# Mutational analysis of a nanobody against a BrnT family toxin

The target is a BrnT family toxin from Actinomycetes, possibly a single domain of the protein. The site is largely acidic, with hydrophobic residues interspersed. It spans helices (E17, A27, A28, E31, Q32, E35), strands (F9, L10, E11, V75) and loops (E8, I12, D13, E14, F58, M72, R73), numbered along the sequence below.

Target sequence: MGSPADAEFLEIDERNELHITKHGITAAELEQVFENYPVWAPNRRGRTATYLMVGRTFGGRPVIAAVFYDEMRRVVRPISVRECTQAEINKWL

Starting nanobody: QVQLVESGGGLVQPGRSLRLSCAASGYSIRLEVMAWYRQAPGKQRELVASISFTGRAKYADSVKGRFTISRDNGKNTVYLQMNSLKPEDTAVYYCNVIFGDYWGQGTQVTVSS

Predicted structure:
């Protein structure tokens, strides 16, 4: 019955840290988004078991991330992360 | 190889405190979510506390306000400060790396008159 809204943990490791932060969003900022009641949507770009996580840091910075959700462990693993465009803010936030 | 070594358990009276340590070796905990689990006789292992890579802590309801998880990445170590101990806190406490299958051997905590 797993929805990524039920996720308990955000997983970042050395392999993906540089990749996911290349657009200037830190791992700490991404954790803030994860904890700040983000919007979840299926990622319809053809990736199995992937979702969009869209929300704001505690400072209000709008972020969109593609994530993988491991339902068994209730873990979200980010694939890519960037600031929202204005259109994405209007659509999701 | 990866090792997690718990220490600091013991026999204490109700109302007293203990501090558990979990020293990790062969593996950096910098980006890991670290956790303490406990298992009492006849019960399933349960999550007690977790701490994210940025230091954000979460607690089981039964320990909230009494236990504090912390980490020192420079020492590659996680701590559990256990205050106001109760007999129902009696268990083997295990340190765990949430994202891996790495467990320590456990340290016994017994709270008894």
């Amino acid at each position: 019955m797993g929805s990524p809204a039920d996720a308990e943990f955000l997983e970042i490791d050395e392999r993906n840290e540089l990749h996911i932060t290349k657009h200037g969003i830190t791992a700490a900022e991404l954790e803030q988004v994860f904890e700040n009641y983000p919007v979840w949507a299926p990622n319809r770009r053809g990736r199995t078991a992937t979702y969009l996580m869209v929300g704001r840091t505690f400072g209000g910075r709008p972020v969109i991330a593609a994530v993988f959700y491991d339902e068994m462990r209730r873990v979200v693993r980010p694939i890519s992360v960037r600031e929202c465009t204005q259109a994405e803010i209007n659509k999701w936030l | 190889q990866v090792q997690l070594v718990e220490s600091g358990g013991g026999l204490v009276q109700p109302g007293r405190s203990l501090r558990l340590s979990c020293a990790a070796s062969g593996y950096s905990i910098r980006l890991e979510v670290m956790a303490w689990y406990r298992q009492a006789p006849g019960k399933q292992r349960e999550l007690v506390a977790s701490i994210s890579f940025t230091g954000r802590a979460k607690y089981a309801d039964s320990v909230k306000g009494r236990f504090t998880i912390s980490r020192d990445n420079g020492k590659n170590t996680v701590y559990l400060q256990m205050n106001s101990l109760k007999p129902e806190d009696t268990a083997v406490y295990y340190c765990n790396v949430i994202f891996g299958d790495y467990w320590g051997q456990g340290t016994q905590v017994t709270v008894s008159s």

Every structure and outcome described here comes from prediction, and no affinity has been measured. Nanobody residues are numbered sequentially, without an antibody scheme. All mutations are in the nanobody, and each mutant is compared with the parent sequence, the best design up to that point.

## 1. S50F, K58Q and F99D

In CDR2, S50 grazes target F9, while K58 hydrogen-bonds to the backbone of target E8 and pairs with target E35. F99, in CDR3, rests on target F9, L10, E11 and V75.

The mutant underperforms in silico and yields no reliable pose. Trading an aromatic ring for a carboxylate near target E11 is a plausible cause, as is the lost lysine charge.

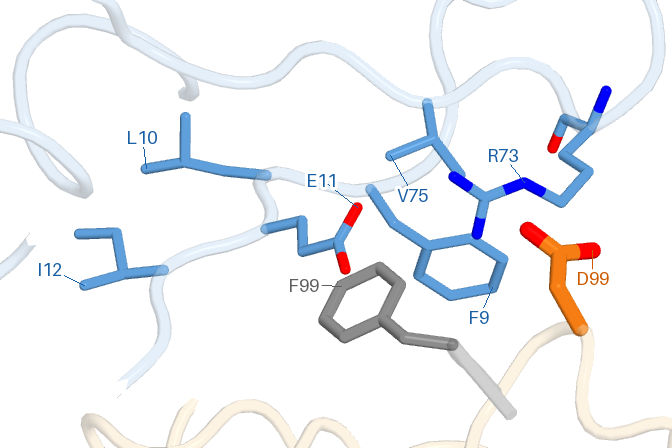
F99D overlaid on the parent pose near target F9, L10, E11 and V75, with the old side chain gray, the new one orange and target residues blue. Only one of the repeated predictions is pictured each time, with dashes for its possible hydrogen bonds; the discussion ignores those that don't recur across predictions.

## 2. S52R and F99H

S52, in CDR2, hydrogen-bonds to target E31, and F99 covers the target strands around F9 and V75.

This pair underperforms the parent sequence in silico, and its placement is uncertain. Arginine may be too long to replace serine despite its complementary charge, and histidine offers less hydrophobic surface than phenylalanine.

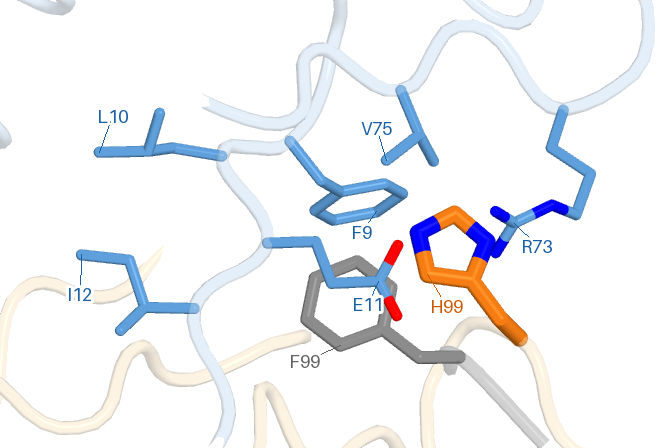
F99H on the parent pose, beside target F9, L10, E11 and V75.

## 3. R30Y, F53M and F99H

R30, in CDR1, forms a salt bridge with target E17. F53, in CDR2, lies against target I12 and A27, and F99 against the target strands.

Again the mutant underperforms in silico, with no dependable complex. Both mutants carrying F99H fall short, although the lost salt bridge or the lost ring at 53 could explain this one.

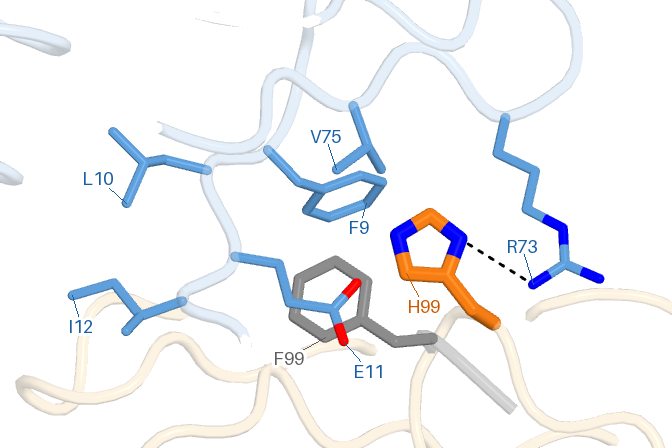
F99H with target F9, L10, E11 and V75.

## 4. V33I and T54G

V33, in CDR1, contacts target F9. T54, in CDR2, touches target A28 and E31 and hydrogen-bonds to the latter.

In silico, the mutant outperforms the parent sequence and replaces it. I33 stays on target F9, and G54 bonds to target E31 through its backbone. Nearby, F53 gains target L10 and R56 forms a salt bridge with target E35. K58 loses its own bridge to that glutamate, and F99 leaves target L10 and E11. Glycine may let CDR2 settle closer to the helix, but its effect cannot be separated from that of the larger I33.

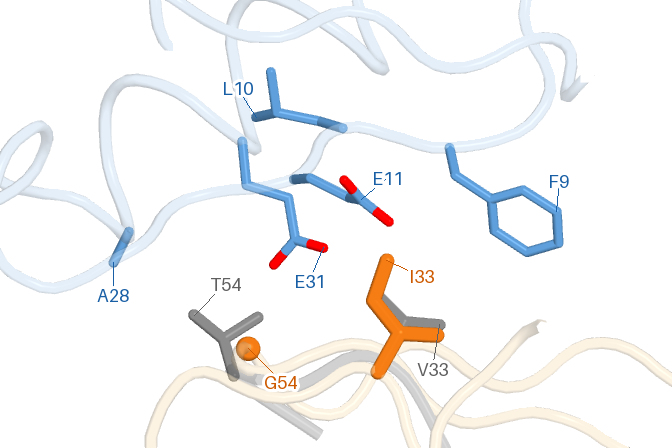
T54G and V33I with target F9, A28 and E31.

## 5. L31G

Nanobody L31, in CDR1, lies across target D13, E14 and E17.

Removing this side chain gives a mutant that underperforms by a wide margin in silico and cannot be placed with confidence. The leucine probably supplies important packing against the carbon portions of these acidic residues, and glycine may also loosen the loop.

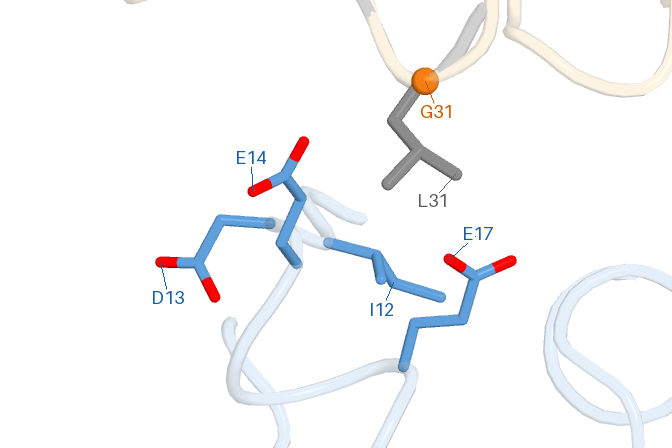
L31G superimposed on the parent pose near target I12, D13, E14 and E17.

## 6. G54N, I98Y and F99E

The G54 backbone bonds to target E31. In CDR3, I98 touches target F9, and F99 now contacts target F9, R73 and V75.

The combination underperforms severely in silico, leaving the binding mode unresolved. Glutamate at 99 may be repelled by the acidic surface, or asparagine may crowd the turn at 54. The effect of Y98 is hidden among these changes.

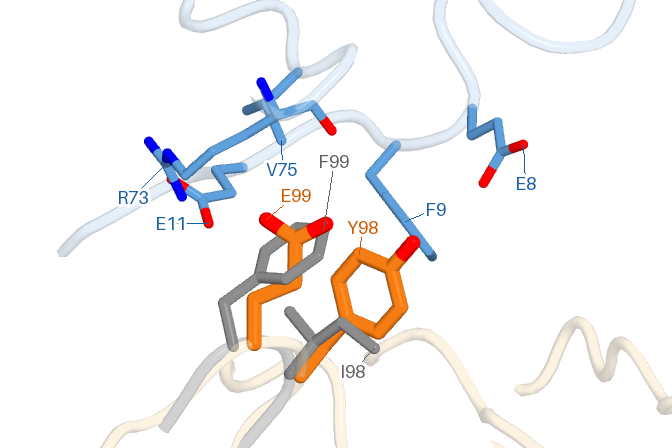
F99E and I98Y on the parent pose, near target E8, F9, R73 and V75.

## 7. L31F, F53A and R56G

Nanobody L31 covers target D13, E14 and E17, and F53 sits among target L10, I12, A27 and E31. R56, in CDR2, runs along target E31 and E35, pairing with E35.

This mutant greatly underperforms in silico, and no credible pose emerges. Truncating two large interface residues likely removes too much packing, whether or not phenylalanine fits at 31.

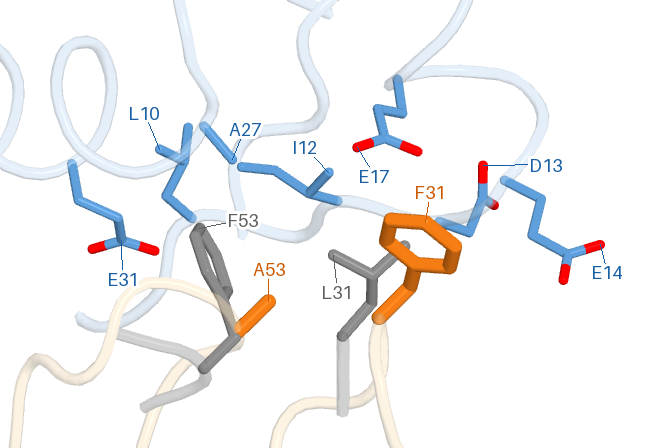
L31F and F53A with target L10, I12, E14, E17 and A27.

## 8. R56Y, I98Y and F99W

R56 contacts target E31 and forms its salt bridge with target E35. I98 rests on target F9, and F99 on target F9, R73 and V75.

The mutant outperforms by a large margin in silico and becomes the parent sequence. Y56 lies against target E31, E35 and F58. Y98 keeps target F9 and hydrogen-bonds to target E8, while W99 touches only target R73. S50 and S52 close onto target F9, and nanobody K58 exchanges its hydrogen bond to the target E8 backbone for packing on that residue. Broader aromatic coverage may outweigh the lost salt bridge, though no single mutation can be credited.

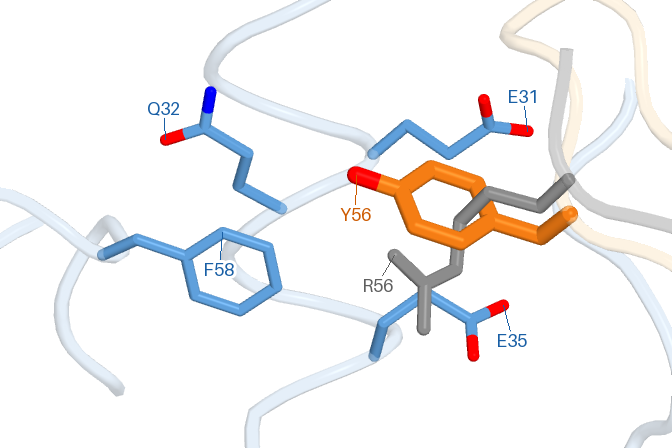
R56Y with target E31, Q32, E35 and F58.

## 9. Y56L

Y56 spans target E31, E35 and F58.

With leucine in its place, the mutant underperforms markedly in silico. L56 retains the glutamates but misses target F58, and I33 loses a contact with target E11. A flat ring appears to fit this helix face better than a branched aliphatic group.

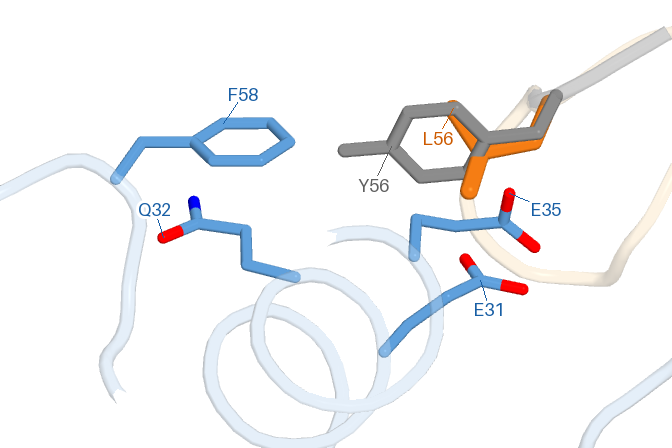
Y56L with target E31, E35 and F58.

## 10. E32K, Y56V and W99F

Nanobody E32, in CDR1, has no persistent target contact. Y56 lies on target E31, E35 and F58, and W99 on target R73.

In silico, this mutant far outperforms the parent sequence, and all three mutations are carried forward. K32 likewise makes no lasting contact, V56 touches only target E35, and F99 stays on target R73. I33 and Y98 both gain target V75, while L31 loses target D13 and Y98 loses its bond to target E8. These contacts do not readily explain so large a gain. The charge reversal may ease long-range repulsion from the acidic site, or the smaller ring at 99 may help CDR3 seat.

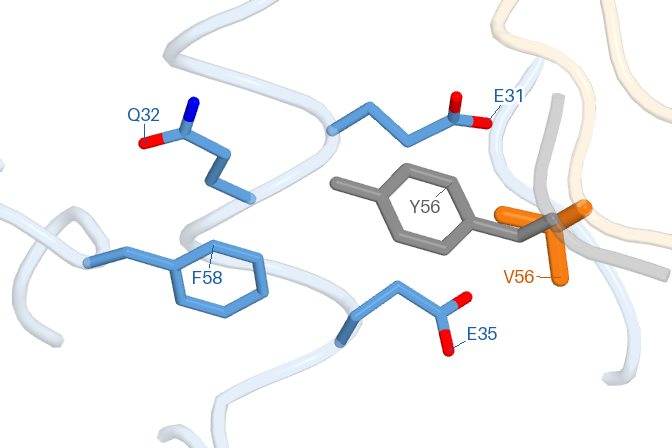
Y56V with target E31, E35 and F58.

## 11. K58N

Nanobody K58 lies against target E8 and F9 and forms a salt bridge with E8.

The mutant underperforms heavily in silico, with no well-defined pose. Asparagine is shorter and neutral, so it probably sacrifices both the packing and the attraction that lysine provides.

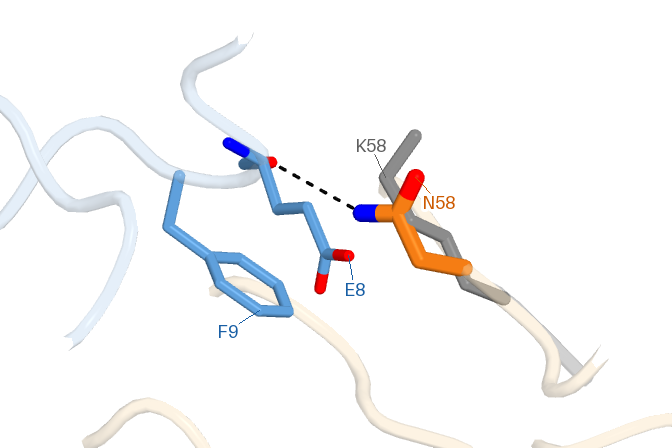
K58N beside target E8 and F9.

## 12. L31D and S52D

Nanobody L31 contacts target I12, E14 and E17. S52 touches target F9 and hydrogen-bonds to target E31.

The double mutant substantially underperforms in silico, and its orientation is undetermined. Each aspartate would face a target glutamate, making charge repulsion a likely cause alongside the loss of leucine packing.

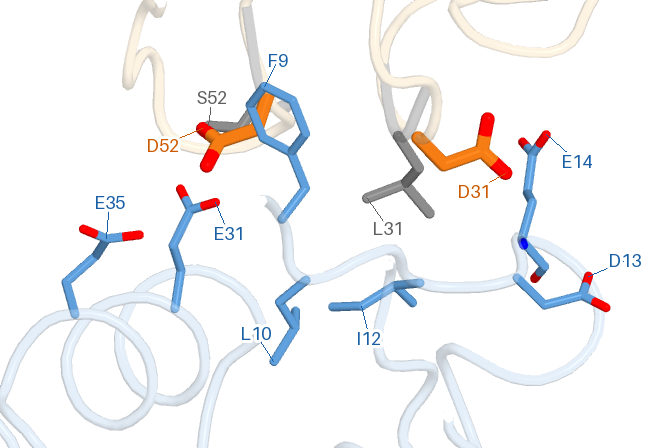
L31D and S52D overlaid on the parent pose near target F9, I12, E14 and E31.

## 13. F53L, Y98G and F99P

F53 sits among target L10, I12, A27 and E31. Y98 covers target F9 and V75, and F99 contacts target R73.

The result underperforms sharply in silico and gives no trustworthy complex. The loss of three aromatic rings probably strips away much of the packing, and a glycine–proline pair could also reshape CDR3.

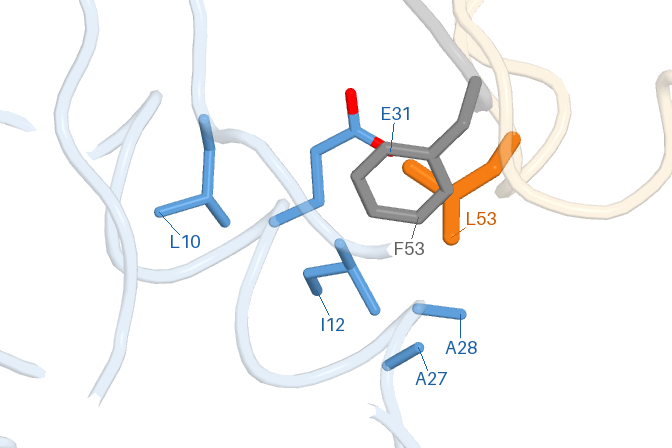
F53L with target L10, I12, A27 and E31.

## 14. V56Y

V56 reaches only target E35.

Restoring tyrosine produces a mutant that outperforms in silico and is adopted as the parent sequence. Y56 covers both target E31 and E35, and L31 regains target D13, although I33 loses target V75. The ring's wider reach along the helix is the likely benefit. This also suggests that mutant 10 advanced despite its valine, through E32K, W99F or both.

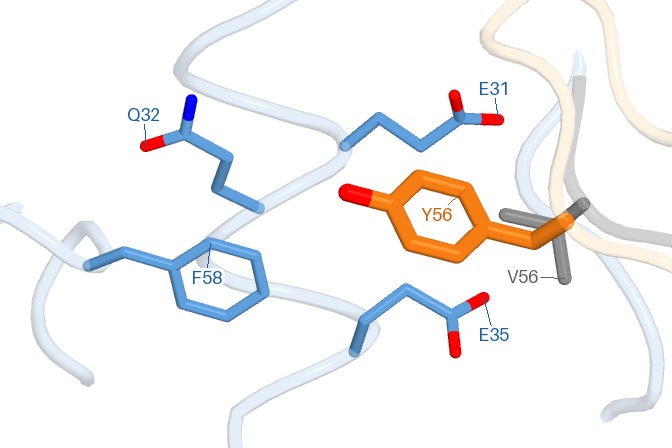
V56Y with target E31, E35 and F58.

## 15. G54R and Y98F

G54 bonds to target E31 through its backbone. Y98 rests on target F9 and V75 and hydrogen-bonds to the backbone of target R73.

In silico, the mutant underperforms considerably, and no convincing pose is found. Arginine may not fit so close to the helix, and phenylalanine lacks the hydroxyl that presumably makes the bond from 98. Either change could be responsible.

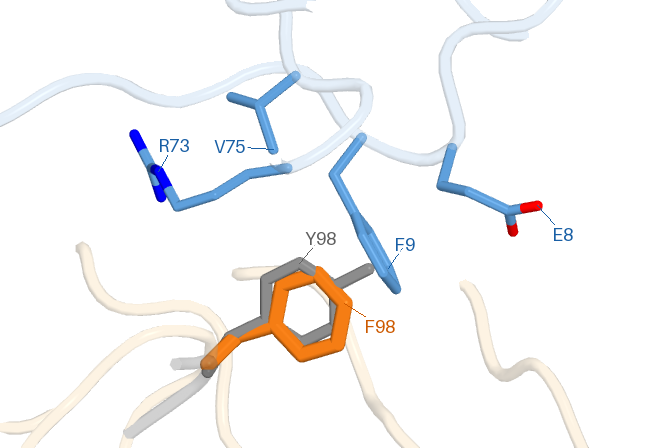
Y98F on the parent pose, near target F9, R73 and V75.

## 16. S28L, R30Q and Y56V

In CDR1, S28 only brushes target E14, whereas R30 forms salt bridges with target E14 and E17. Y56 lies on target E31 and E35.

The mutant underperforms steeply in silico and lacks a reliable placement. Valine at 56 was compatible with a defined complex earlier, so the CDR1 changes probably contribute, most plausibly through the loss of the arginine charge.

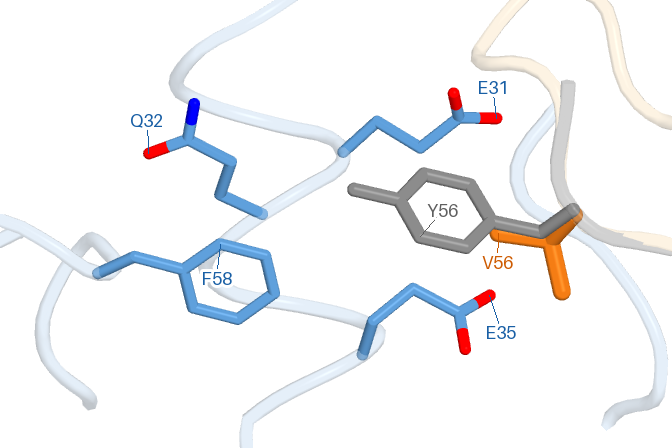
Y56V superimposed on the parent pose near target E31 and E35.

## 17. S50K, Y98T and F99Y

S50 touches target F9. Y98 covers target F9 and V75 and bonds to the backbone of target R73, the residue on which F99 rests.

This mutant underperforms the parent sequence in silico. K50 keeps target F9 and pairs with target E8, and Y99 both contacts target R73 and bonds to its backbone. However, T98 makes no stable contact, and R30 loses its bridge to target E14. The new polar interactions apparently fail to compensate for these losses.

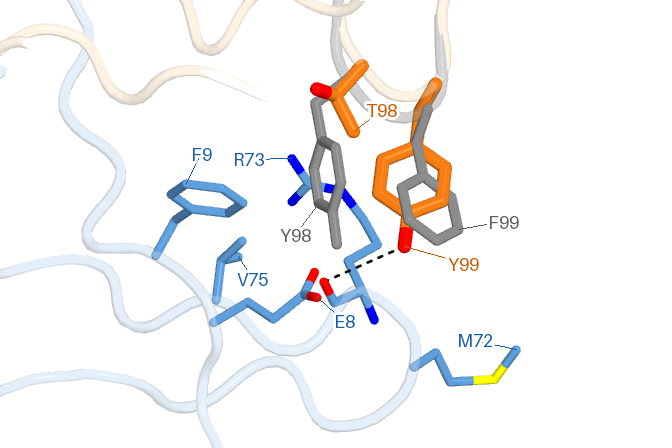
F99Y and Y98T with target F9, R73 and V75.

## The final design and the preferences of the site

Mutant 14 is the best design overall. It carries E32K, V33I, T54G, R56Y and I98Y, far outperforms the starting nanobody in silico, and has a confidently predicted interface.

Final sequence: QVQLVESGGGLVQPGRSLRLSCAASGYSIRLKIMAWYRQAPGKQRELVASISFGGYAKYADSVKGRFTISRDNGKNTVYLQMNSLKPEDTAVYYCNVYFGDYWGQGTQVTVSS

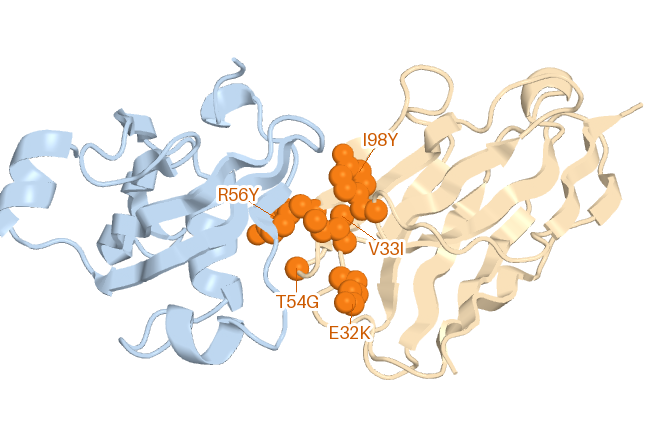
The final complex, with the target pale blue, the nanobody pale orange and side chains that differ from the start as orange spheres.

The predictions favor hydrophobic packing on the target strands, flanked by positive charge. Target F9 is central, surrounded by nanobody I33, S50, S52, K58 and Y98. Nanobody F53 fills the patch at target L10, I12 and A27, and Y98 and F99 extend the interface to target V75 and R73. Small residues at nanobody positions 52 and 54 allow hydrogen bonds to target E31, and R30 pairs with target E14 and E17.

Single mutations give the firmest predicted preferences in the nanobody: leucine over glycine at 31, tyrosine over leucine or valine at 56, and lysine over asparagine at 58. The others, including lysine at 32, rest on combined changes. With that caution, the predictions argue against acidic residues at 31, 52 and 99, larger side chains at 52 and 54, removal of the charge at 30, and loss of the aromatic rings at 53, 98 and 99.